# Tuning an antibody against a HicA family toxin

The surface this antibody covers runs from a set of strands, across loops rich in arginine and histidine, to the side of a helix. It belongs to a bacterial HicA family toxin from a type II toxin-antitoxin system. All structures and binding effects here are computed, not measured.

Target sequence: MKRKDLIRELEQMGCILIRHGARHDWYQNPKTKVSQPVPRHGEIKETLARHIIKTLKGENPRGGSNVNEAGDEPR

Starting antibody Fv: VH: QITLKESGPTLVKPTQTLTLTCTVSGFSLTDYEVNWIRQPPGKALEWLGVILLKDTELYNAAFMSRLTITKDNSKNQVVLTMNNMDPVDTATYYCARPLTEEEVMPFAYWGQGTLVTVSS VL: DIQMTQSPSSLSASVGDRVTITCKASQDIINNLAWYQQKPGKAPKLLIYDASTRATGVPDRFSGSGYGTDFTFTISSLQPEDIATYFCQQDQILPVTFGQGTKLEIK

Co-folded model of the target and the binder:
């Protein structure tokens, strides 16, 4: 995932930039107060990008078993 | 000449609130974040949280419900408050600073630590 | 939370030996890994950050390498003053997590 696309998705979720750092930009969901650092690399590995999005969302969509899900988000 | 020093009570009863103060010297709290980390006896370190330069608080989710970090830049103090202490919270508590102003972590400068014992 | 698994949990070696300690992250942390030394009764000391960068004043016998999930810490020639516990730390994914440590003893 391109970093710019990750940032756009976080902003669409309502996450805000709370700290600029040399290695990371720090984002927070102000509704849940959950925060995660976003690396400065132009390309972010899909597993890390999905983890950042999921964590900042503050909800786990896996409330029950979800057959045929291989650790990927639906759609 | 960069120093951090934890101070506060060393014995706390279960259910009480712990308050620890980190007093810093040789740098400004307007330039560097100070983190709180603890180490239970014989166990791994646990990151508790940090107050950012613009006063946003970041907490480890495991402690978030009972943890508050505040600071006073003019007094060179960062204060940890942890409610509802339990014997499992017995640990050495550290405050620590990153290497550079551009980072929140990892931790280059540490206080000496203070052992807090939680028992009846 | 990201689990940091160190290997071995303890190690005994002679002065002058090459010592290698590994740290494995349960998820990709890029190069956001630090190594610390902790002597009994003392605060940790930062040795390596960004997986491979030595902190100022740290002897060059200490080195680190790795990227992604698998990281290595090396003491090229063990000295008597290197008796300590060594542990890794990741800071790519909150909460910050630490390895359980490797206790290093000298024969």
């Amino acid at each position: 995932m391109k970093r710019k696309d990750l940032i756009r998705e976080l902003e669409q979720m309502g996450c805000i930039l709370i700290r600029h750092g040399a290695r990371h930009d720090w984002y927070q969901n102000p509704k849940t107060k959950v925060s995660q650092p976003v690396p400065r690399h132009g390309e972010i590995k899909e597993t890390l990008a999905r983890h950042i999005i999921k964590t900042l969302k503050g909800e786990n969509p896996r409330g029950g078993s979800n057959v045929n899900e291989a650790g990927d988000e639906p759609r | 000449q960069i120093t951090l020093k934890e101070s506060g009570p060393t014995l706390v009863k279960p259910t009480q609130t712990l308050t620890l103060t980190c007093t810093v010297s040789g740098f400004s709290l307007t330039d560097y974040e100070v983190n709180w980390i603890r180490q239970p006896p014989g166990k791994a370190l646990e990151w508790l949280g940090v107050i950012l330069l613009k006063d946003t608080e970041l907490y480890n989710a495991a402690f978030m419900s009972r943890l508050t970090i505040t600071k006073d830049n003019s007094k060179n103090q960062v204060v940890l408050t942890m409610n509802n202490m339990d014997p499992v919270d017995t640990a050495t508590y550290y405050c620590a600073r990153p290497l550079t102003e551009e980072e929140v972590m990892p931790f280059a400068y540490w206080g000496q630590g203070t052992l807090v014992t939680v028992s009846s | 939370d990201i689990q940091m698994t160190q290997s071995p949990s303890s190690l005994s070696a002679s002065v002058g030996d090459r010592v290698t300690i590994t740290c494995k992250a349960s998820q990709d942390i890029i190069n956001n890994l630090a190594w610390y030394q902790q002597k009994p009764g003392k605060a940790p000391k930062l040795l390596i950050y960004d997986a491979s960068t030595r902190a100022t004043g740290v002897p060059d016998r200490f080195s680190g390498s790795g990227y992604g999930t698998d990281f290595t810490f090396t003491i090229s020639s063990l000295q008597p003053e290197d008796i300590a516990t060594y542990f890794c730390q990741q800071d790519q994914i909150l909460p910050v997590t630490f390895g359980q440590g490797t206790k290093l003893e000298i024969k």

Numbering is sequential along each chain. Antibody residues are marked VH or VL, and unmarked residues are the target's. Each mutant is made from and compared with the working design, the best so far.

## 1. VH Glu102

Q: Does changing VH glutamate 102 to glycine strengthen the antibody's hold?

A: No, predicted binding gets far weaker. VH Glu102, in CDR-H3, rests against Ala22, and their backbones share a hydrogen bond. The mutant cannot be placed reliably, perhaps because glycine makes the loop too flexible.

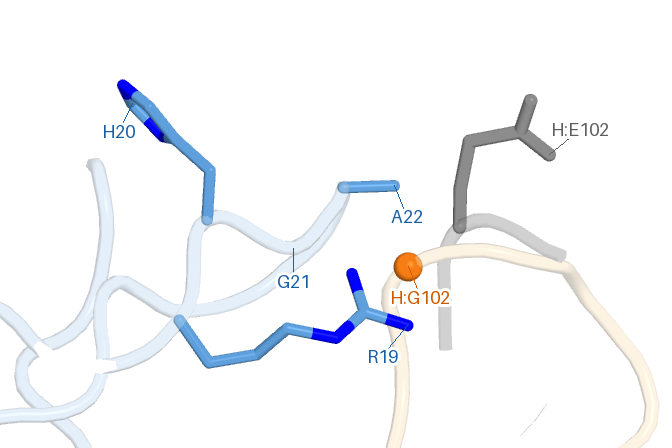
VH glutamate 102 to glycine is overlaid on the earlier pose, with the old side chain gray, the new residue orange, and target Arg19, His20, Gly21 and Ala22 blue. Dashes in these pictures mark polar contacts in a single prediction; the discussion ignores those that don't recur across predictions.

## 2. VH Glu102 and VL Asn31

Q: With VH glutamate 102 to glycine and VL asparagine 31 to aspartate, is binding stronger or weaker?

A: Far weaker, as modelled. VL Asn31 has no stable target contact, and an acid there fails to rescue the glycine change beside Ala22. Again no dependable pose emerges.

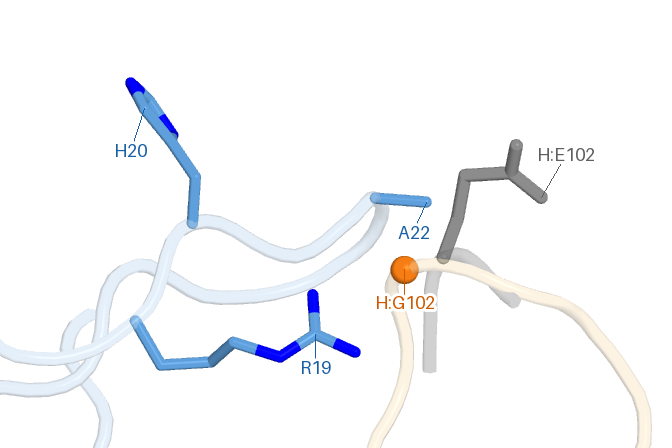
VH glutamate 102 to glycine is overlaid on the earlier pose near Arg19, His20 and Ala22.

## 3. VH Leu58 and VL Leu94

Q: Does the mutant with VH leucine 58 to threonine and VL leucine 94 to glutamine bind more tightly?

A: No; predicted binding is weaker. VH Thr58 trades contact with Trp26 for a hydrogen bond to Ser35, and the VH Glu57 backbone gains one to Gln28. VL Gln94 keeps Trp26, Ser35 and Gln36 but loses Pro37. Lost nonpolar contact may outweigh the new bonds, though neither change is isolated.

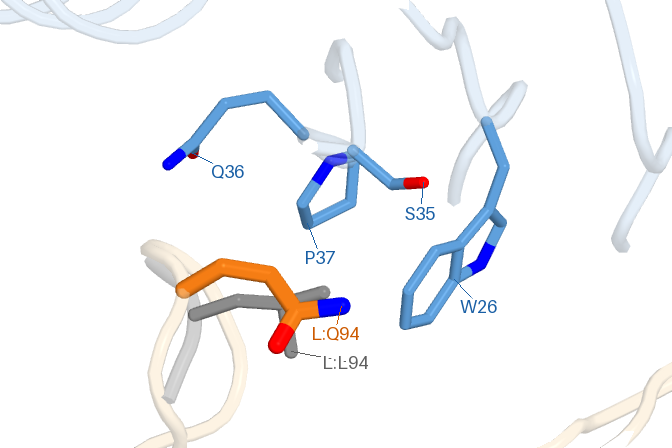
VL leucine 94 to glutamine appears with Trp26, Ser35, Gln36 and Pro37.

## 4. VL Val96

Q: Does VL valine 96 to alanine strengthen binding?

A: No, computed binding stays roughly where it was. Neither residue steadily touches the target. Contacts from VH Met105 to Trp26 and VL Asn32 to His24 disappear without evident cost. The valine stays.

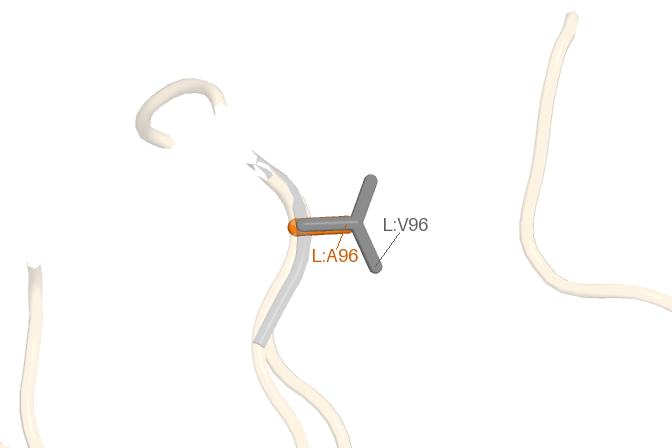
VL valine 96 to alanine has no target residue close enough to draw.

## 5. VH Glu33 and VL Gln27

Q: Pick the word for binding after VH glutamate 33 to aspartate and VL glutamine 27 to serine: stronger or weaker?

A: Weaker, by prediction. VH Asp33 keeps the salt bridge to Arg19, but VL Ser27 loses the hydrogen bond to His51. Contacts from VH Val104 to Arg19 and VL Asn32 to His24 also go. Both new side chains are shorter, so reach may matter.

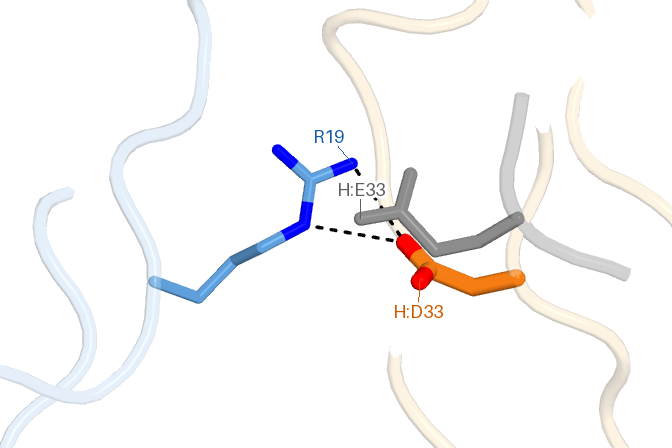
VH glutamate 33 to aspartate appears with Arg19.

## 6. VH Thr56

Q: Does the VH threonine 56 to isoleucine mutant bind more tightly than the working design?

A: No, predicted binding is essentially unchanged. Both branched side chains lie against Ile18, so the threonine hydroxyl seems dispensable. The working design stays as it is.

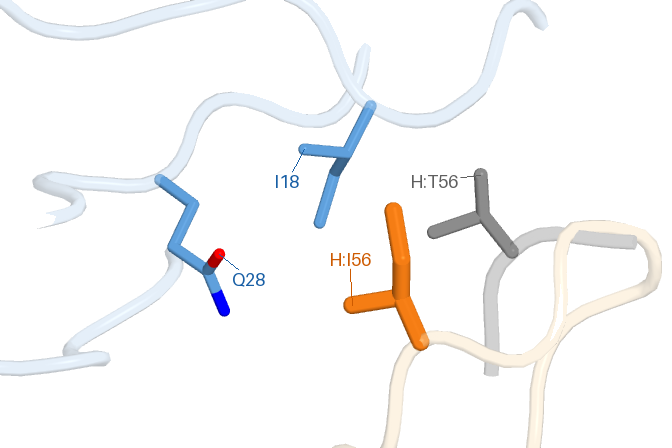
VH threonine 56 to isoleucine appears with Ile18 and Gln28.

## 7. VL Asp28 and VL Asp50

Q: Do VL aspartate 28 to lysine and VL aspartate 50 to glutamate strengthen the hold?

A: No, modelled binding gets much weaker. VL Asp28 forms a salt bridge with Lys45, as VL Asp50 does with Arg23, and the mutant has no trustworthy pose. Lysine could repel Lys45, or the longer acid could fit poorly beside Arg23.

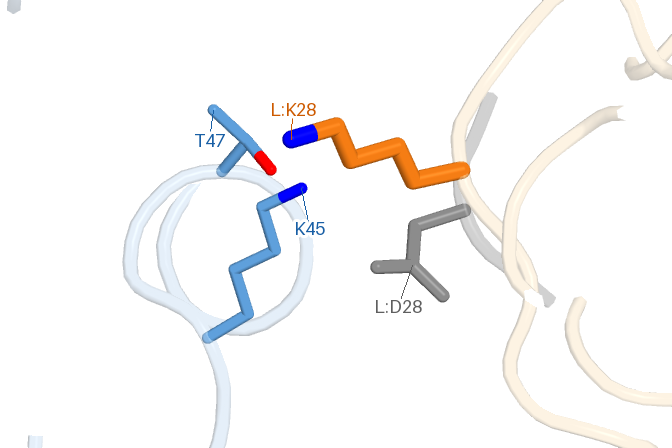
VL aspartate 28 to lysine is overlaid on the earlier pose near Lys45 and Thr47.

## 8. VL Asn32

Q: Is binding stronger or weaker with VL asparagine 32 to glutamate?

A: Weaker, as computed. Hydrogen bonds to Arg23 and His24 give way to a salt bridge with Arg23 and simple contact with His24. Arg23 already pairs with VH Glu103, VL Asp50 and VL Asp91, so another acid may crowd like charges together.

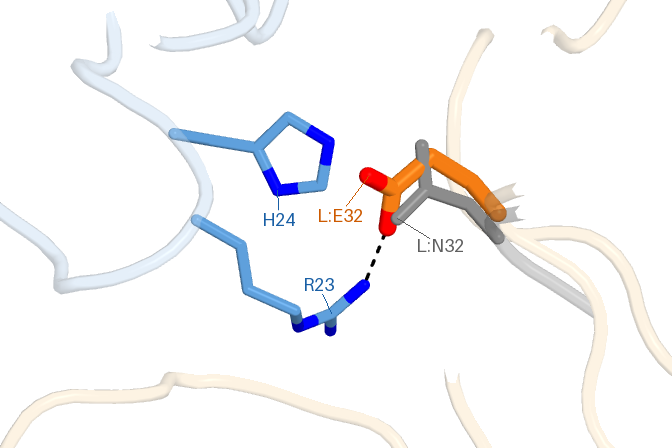
VL asparagine 32 to glutamate appears with Arg23 and His24.

## 9. VH Glu103 and VH Pro106

Q: With VH glutamate 103 to leucine and VH proline 106 to glutamine, does the antibody bind more tightly?

A: No; predicted binding is far weaker. VH Glu103 engages both the charge and the backbone of Arg23, which VH Pro106 only grazes. The mutant's placement is uncertain. Losing either the acid or proline's stiffness could be responsible.

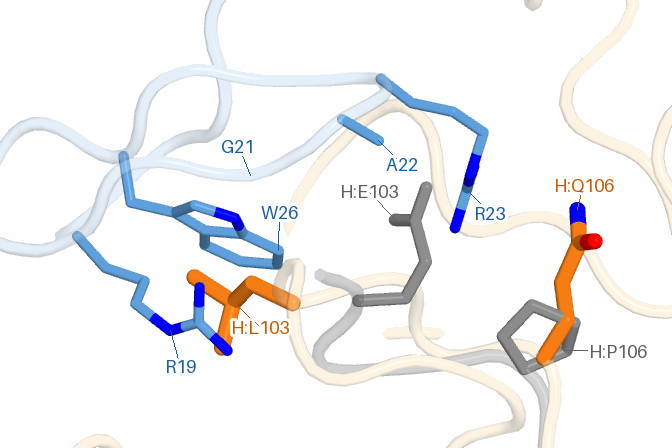
VH glutamate 103 to leucine and VH proline 106 to glutamine are overlaid on the earlier pose near Arg19, Arg23 and Trp26.

## 10. VH Leu52

Q: Does VH leucine 52 to tyrosine strengthen binding?

A: No, binding is expected to fall sharply. The CDR-H2 leucine sits against Ile18, and the mutant finds no convincing pose. Tyrosine's ring may be too large for that spot.

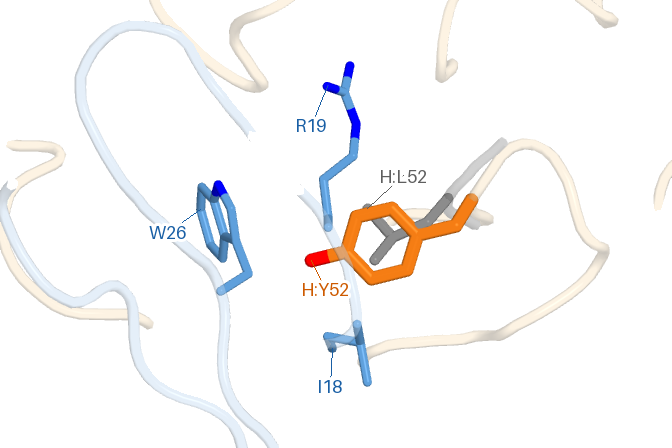
VH leucine 52 to tyrosine is overlaid on the earlier pose near Ile18, Arg19 and Trp26.

## 11. VH Glu103

Q: Which describes binding with VH glutamate 103 to tryptophan: stronger or weaker?

A: Far weaker, by prediction. The glutamate's salt bridge to Arg23 is impossible for tryptophan, and no reliable pose remains. A bulky neutral ring seems ill suited to this polar site.

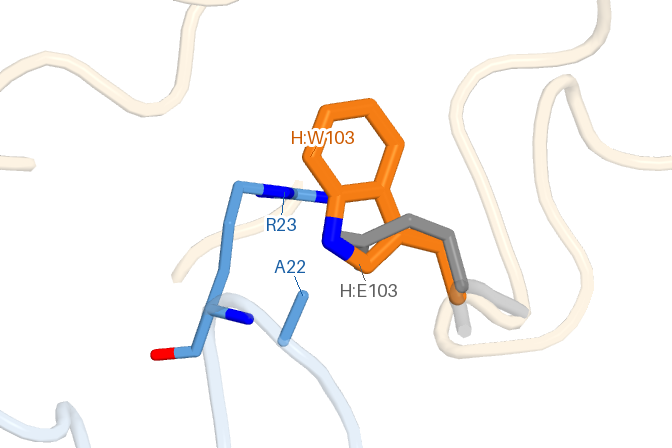
VH glutamate 103 to tryptophan is overlaid on the earlier pose near Ala22 and Arg23.

## 12. VH Thr56 and VL Ile93

Q: Does the mutant with VH threonine 56 to isoleucine and VL isoleucine 93 to leucine bind more tightly?

A: Yes, it is predicted to, and both changes enter the working design. VH Ile56 still meets Ile18, and VL Leu93 still meets Leu48 and His51, while VL Asp28 loses its salt bridge to Lys45. These contacts do not explain the gain. Since the VH change alone makes little difference, leucine may fit the helix better, alone or in concert with it.

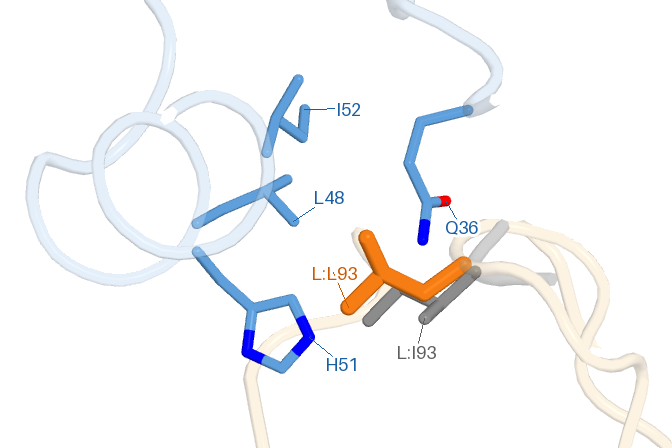
VL isoleucine 93 to leucine appears with Gln36, Leu48, His51 and Ile52.

## 13. VH Leu58

Q: Does VH leucine 58 to valine strengthen the hold?

A: Yes, it strengthens modelled binding and is carried forward. Valine keeps contact with Trp26 and adds Ser35. Hydrogen bonds form from the VH Glu57 backbone to Gln28 and from VH Glu103 to the Ala22 backbone. The salt bridge to Lys45 returns, though VL Gln92 loses its bond to the Pro37 backbone. A smaller side chain that remains nonpolar may let CDR-H2 settle closer.

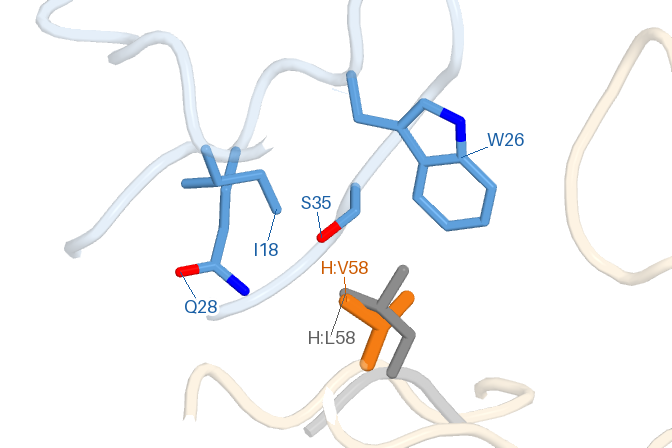
VH leucine 58 to valine appears with Ile18, Trp26, Gln28 and Ser35.

## 14. VH Leu53 and VH Glu102

Q: After VH leucine 53 to isoleucine and VH glutamate 102 to glycine, is binding stronger or weaker?

A: Far weaker, as computed. VH Ile53 gives up a marginal contact with Arg19. VH Gly102 keeps the backbone bond to Ala22 and adds one to Arg19, but VH Glu101 and VH Met105 lose theirs to Arg19 and Arg23, respectively. The VL Asp91 salt bridge to Arg23 also breaks. This fits the idea that glycine unsettles CDR-H3.

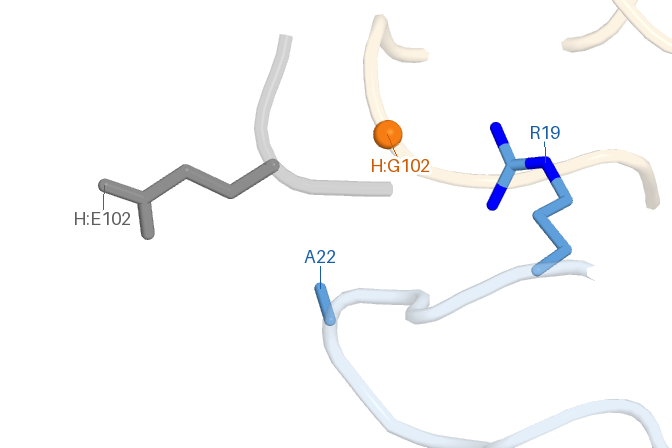
VH glutamate 102 to glycine appears with Arg19 and Ala22.

## 15. VH Glu33 and VH Leu53

Q: Do VH glutamate 33 to tryptophan and VH leucine 53 to glutamate give tighter binding?

A: No; predicted binding is much weaker. VH Glu33 pairs with Arg19, which VH Leu53 merely brushes, and the mutant cannot be positioned with confidence. The new acid apparently fails to make up for the lost salt bridge or the added bulk.

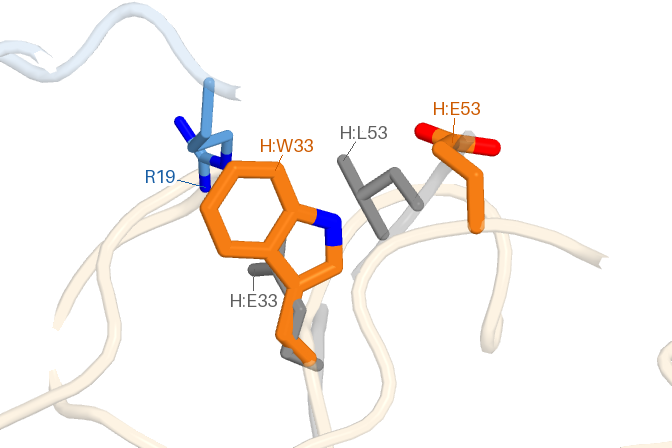
VH glutamate 33 to tryptophan and VH leucine 53 to glutamate are overlaid on the earlier pose near Arg19.

## 16. VH Leu53 and VH Glu103

Q: Do VH leucine 53 to valine and VH glutamate 103 to tryptophan strengthen binding?

A: No, computed binding gets weaker. VH Val53 loses the faint touch on Arg19. VH Trp103 lies along Arg23 and bonds to Arg19 through its backbone, but lacks glutamate's hydrogen bonds to the Ala22 and Arg23 backbones, a plausible source of the loss.

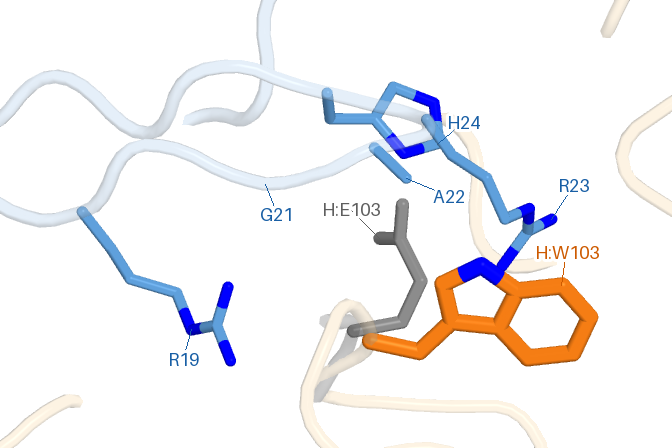
VH glutamate 103 to tryptophan appears with Arg19, Ala22, Arg23 and His24.

## 17. VL Asp91

Q: Pick the word for binding with VL aspartate 91 to proline: stronger or weaker?

A: Far weaker, as modelled. A salt bridge to Arg23 is replaced by a glancing contact with Pro37, and the pose shifts. VH Glu102 takes over from VH Glu103 against Ala22, and backbone bonds from VH Glu57 to Gln28 and VH Met105 to Arg23 vanish. Lost charge and a constrained CDR-L3 may both contribute.

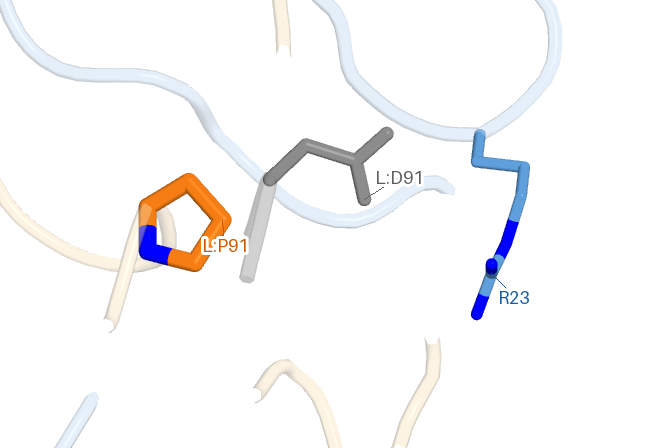
VL aspartate 91 to proline appears with Arg23.

## 18. VH Ile56 and VH Val58

Q: With VH isoleucine 56 to threonine and VH valine 58 to proline, does the antibody bind more tightly?

A: No; predicted binding is far weaker. VH Thr56 retains Ile18, and VH Pro58 retains Trp26 and Ser35. However, VH Glu57 loses its backbone bond to Gln28, and VL Leu94 no longer nestles against Gln36. Proline may distort CDR-H2, though it is not tested alone.

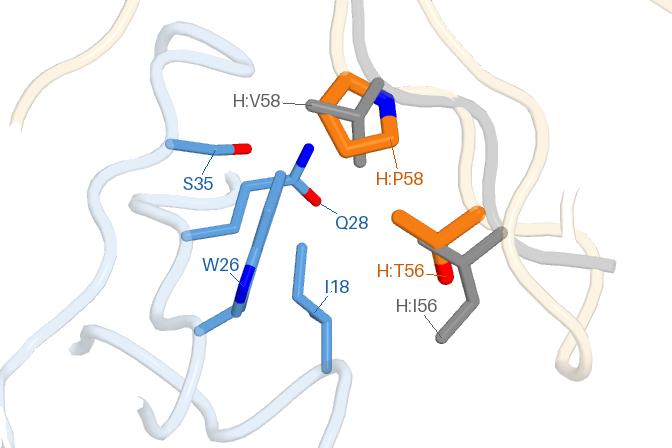
VH isoleucine 56 to threonine and VH valine 58 to proline appear with Ile18, Trp26, Gln28 and Ser35.

## The final design

The best design is mutant 13, combining VH threonine 56 to isoleucine, VH leucine 58 to valine and VL isoleucine 93 to leucine. It is predicted to bind far better than the start, with moderate confidence in the modelled interface.

Final sequences: VH: QITLKESGPTLVKPTQTLTLTCTVSGFSLTDYEVNWIRQPPGKALEWLGVILLKDIEVYNAAFMSRLTITKDNSKNQVVLTMNNMDPVDTATYYCARPLTEEEVMPFAYWGQGTLVTVSS VL: DIQMTQSPSSLSASVGDRVTITCKASQDIINNLAWYQQKPGKAPKLLIYDASTRATGVPDRFSGSGYGTDFTFTISSLQPEDIATYFCQQDQLLPVTFGQGTKLEIK

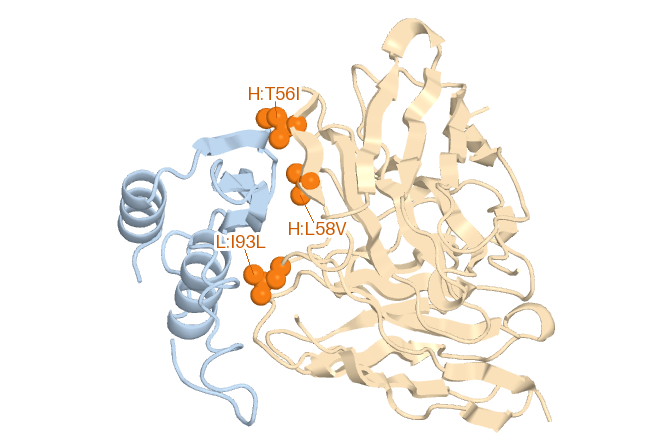
The final complex shows the target in pale blue, the antibody in pale orange and the changed side chains as orange spheres.

## What this target wants

The predictions favor acids facing the target's basic residues: VH Glu33 at Arg19, VL Asp28 at Lys45, and VL Asp50, VL Asp91 and VH Glu103 around Arg23, with neutral VL Asn32 alongside. They also favor a CDR-H3 that keeps its backbone bonds to Arg19, Ala22 and Arg23.

Elsewhere they prefer aliphatic side chains: VH Leu52 and VH Ile56 at Ile18 (where threonine at VH 56 does about as well), VH Val58 and VL Leu94 at Trp26, and VL Leu93 at Leu48 and His51. The predicted gains come from modest reshaping of these contacts.

They argue against glycine at VH 102, large rings at VH 52 or VH 103, another acid at VL 32 and proline at VL 91. Paired changes suggest, less firmly, avoiding tryptophan at VH 33, lysine at VL 28, proline at VH 58 and polar replacements around Trp26.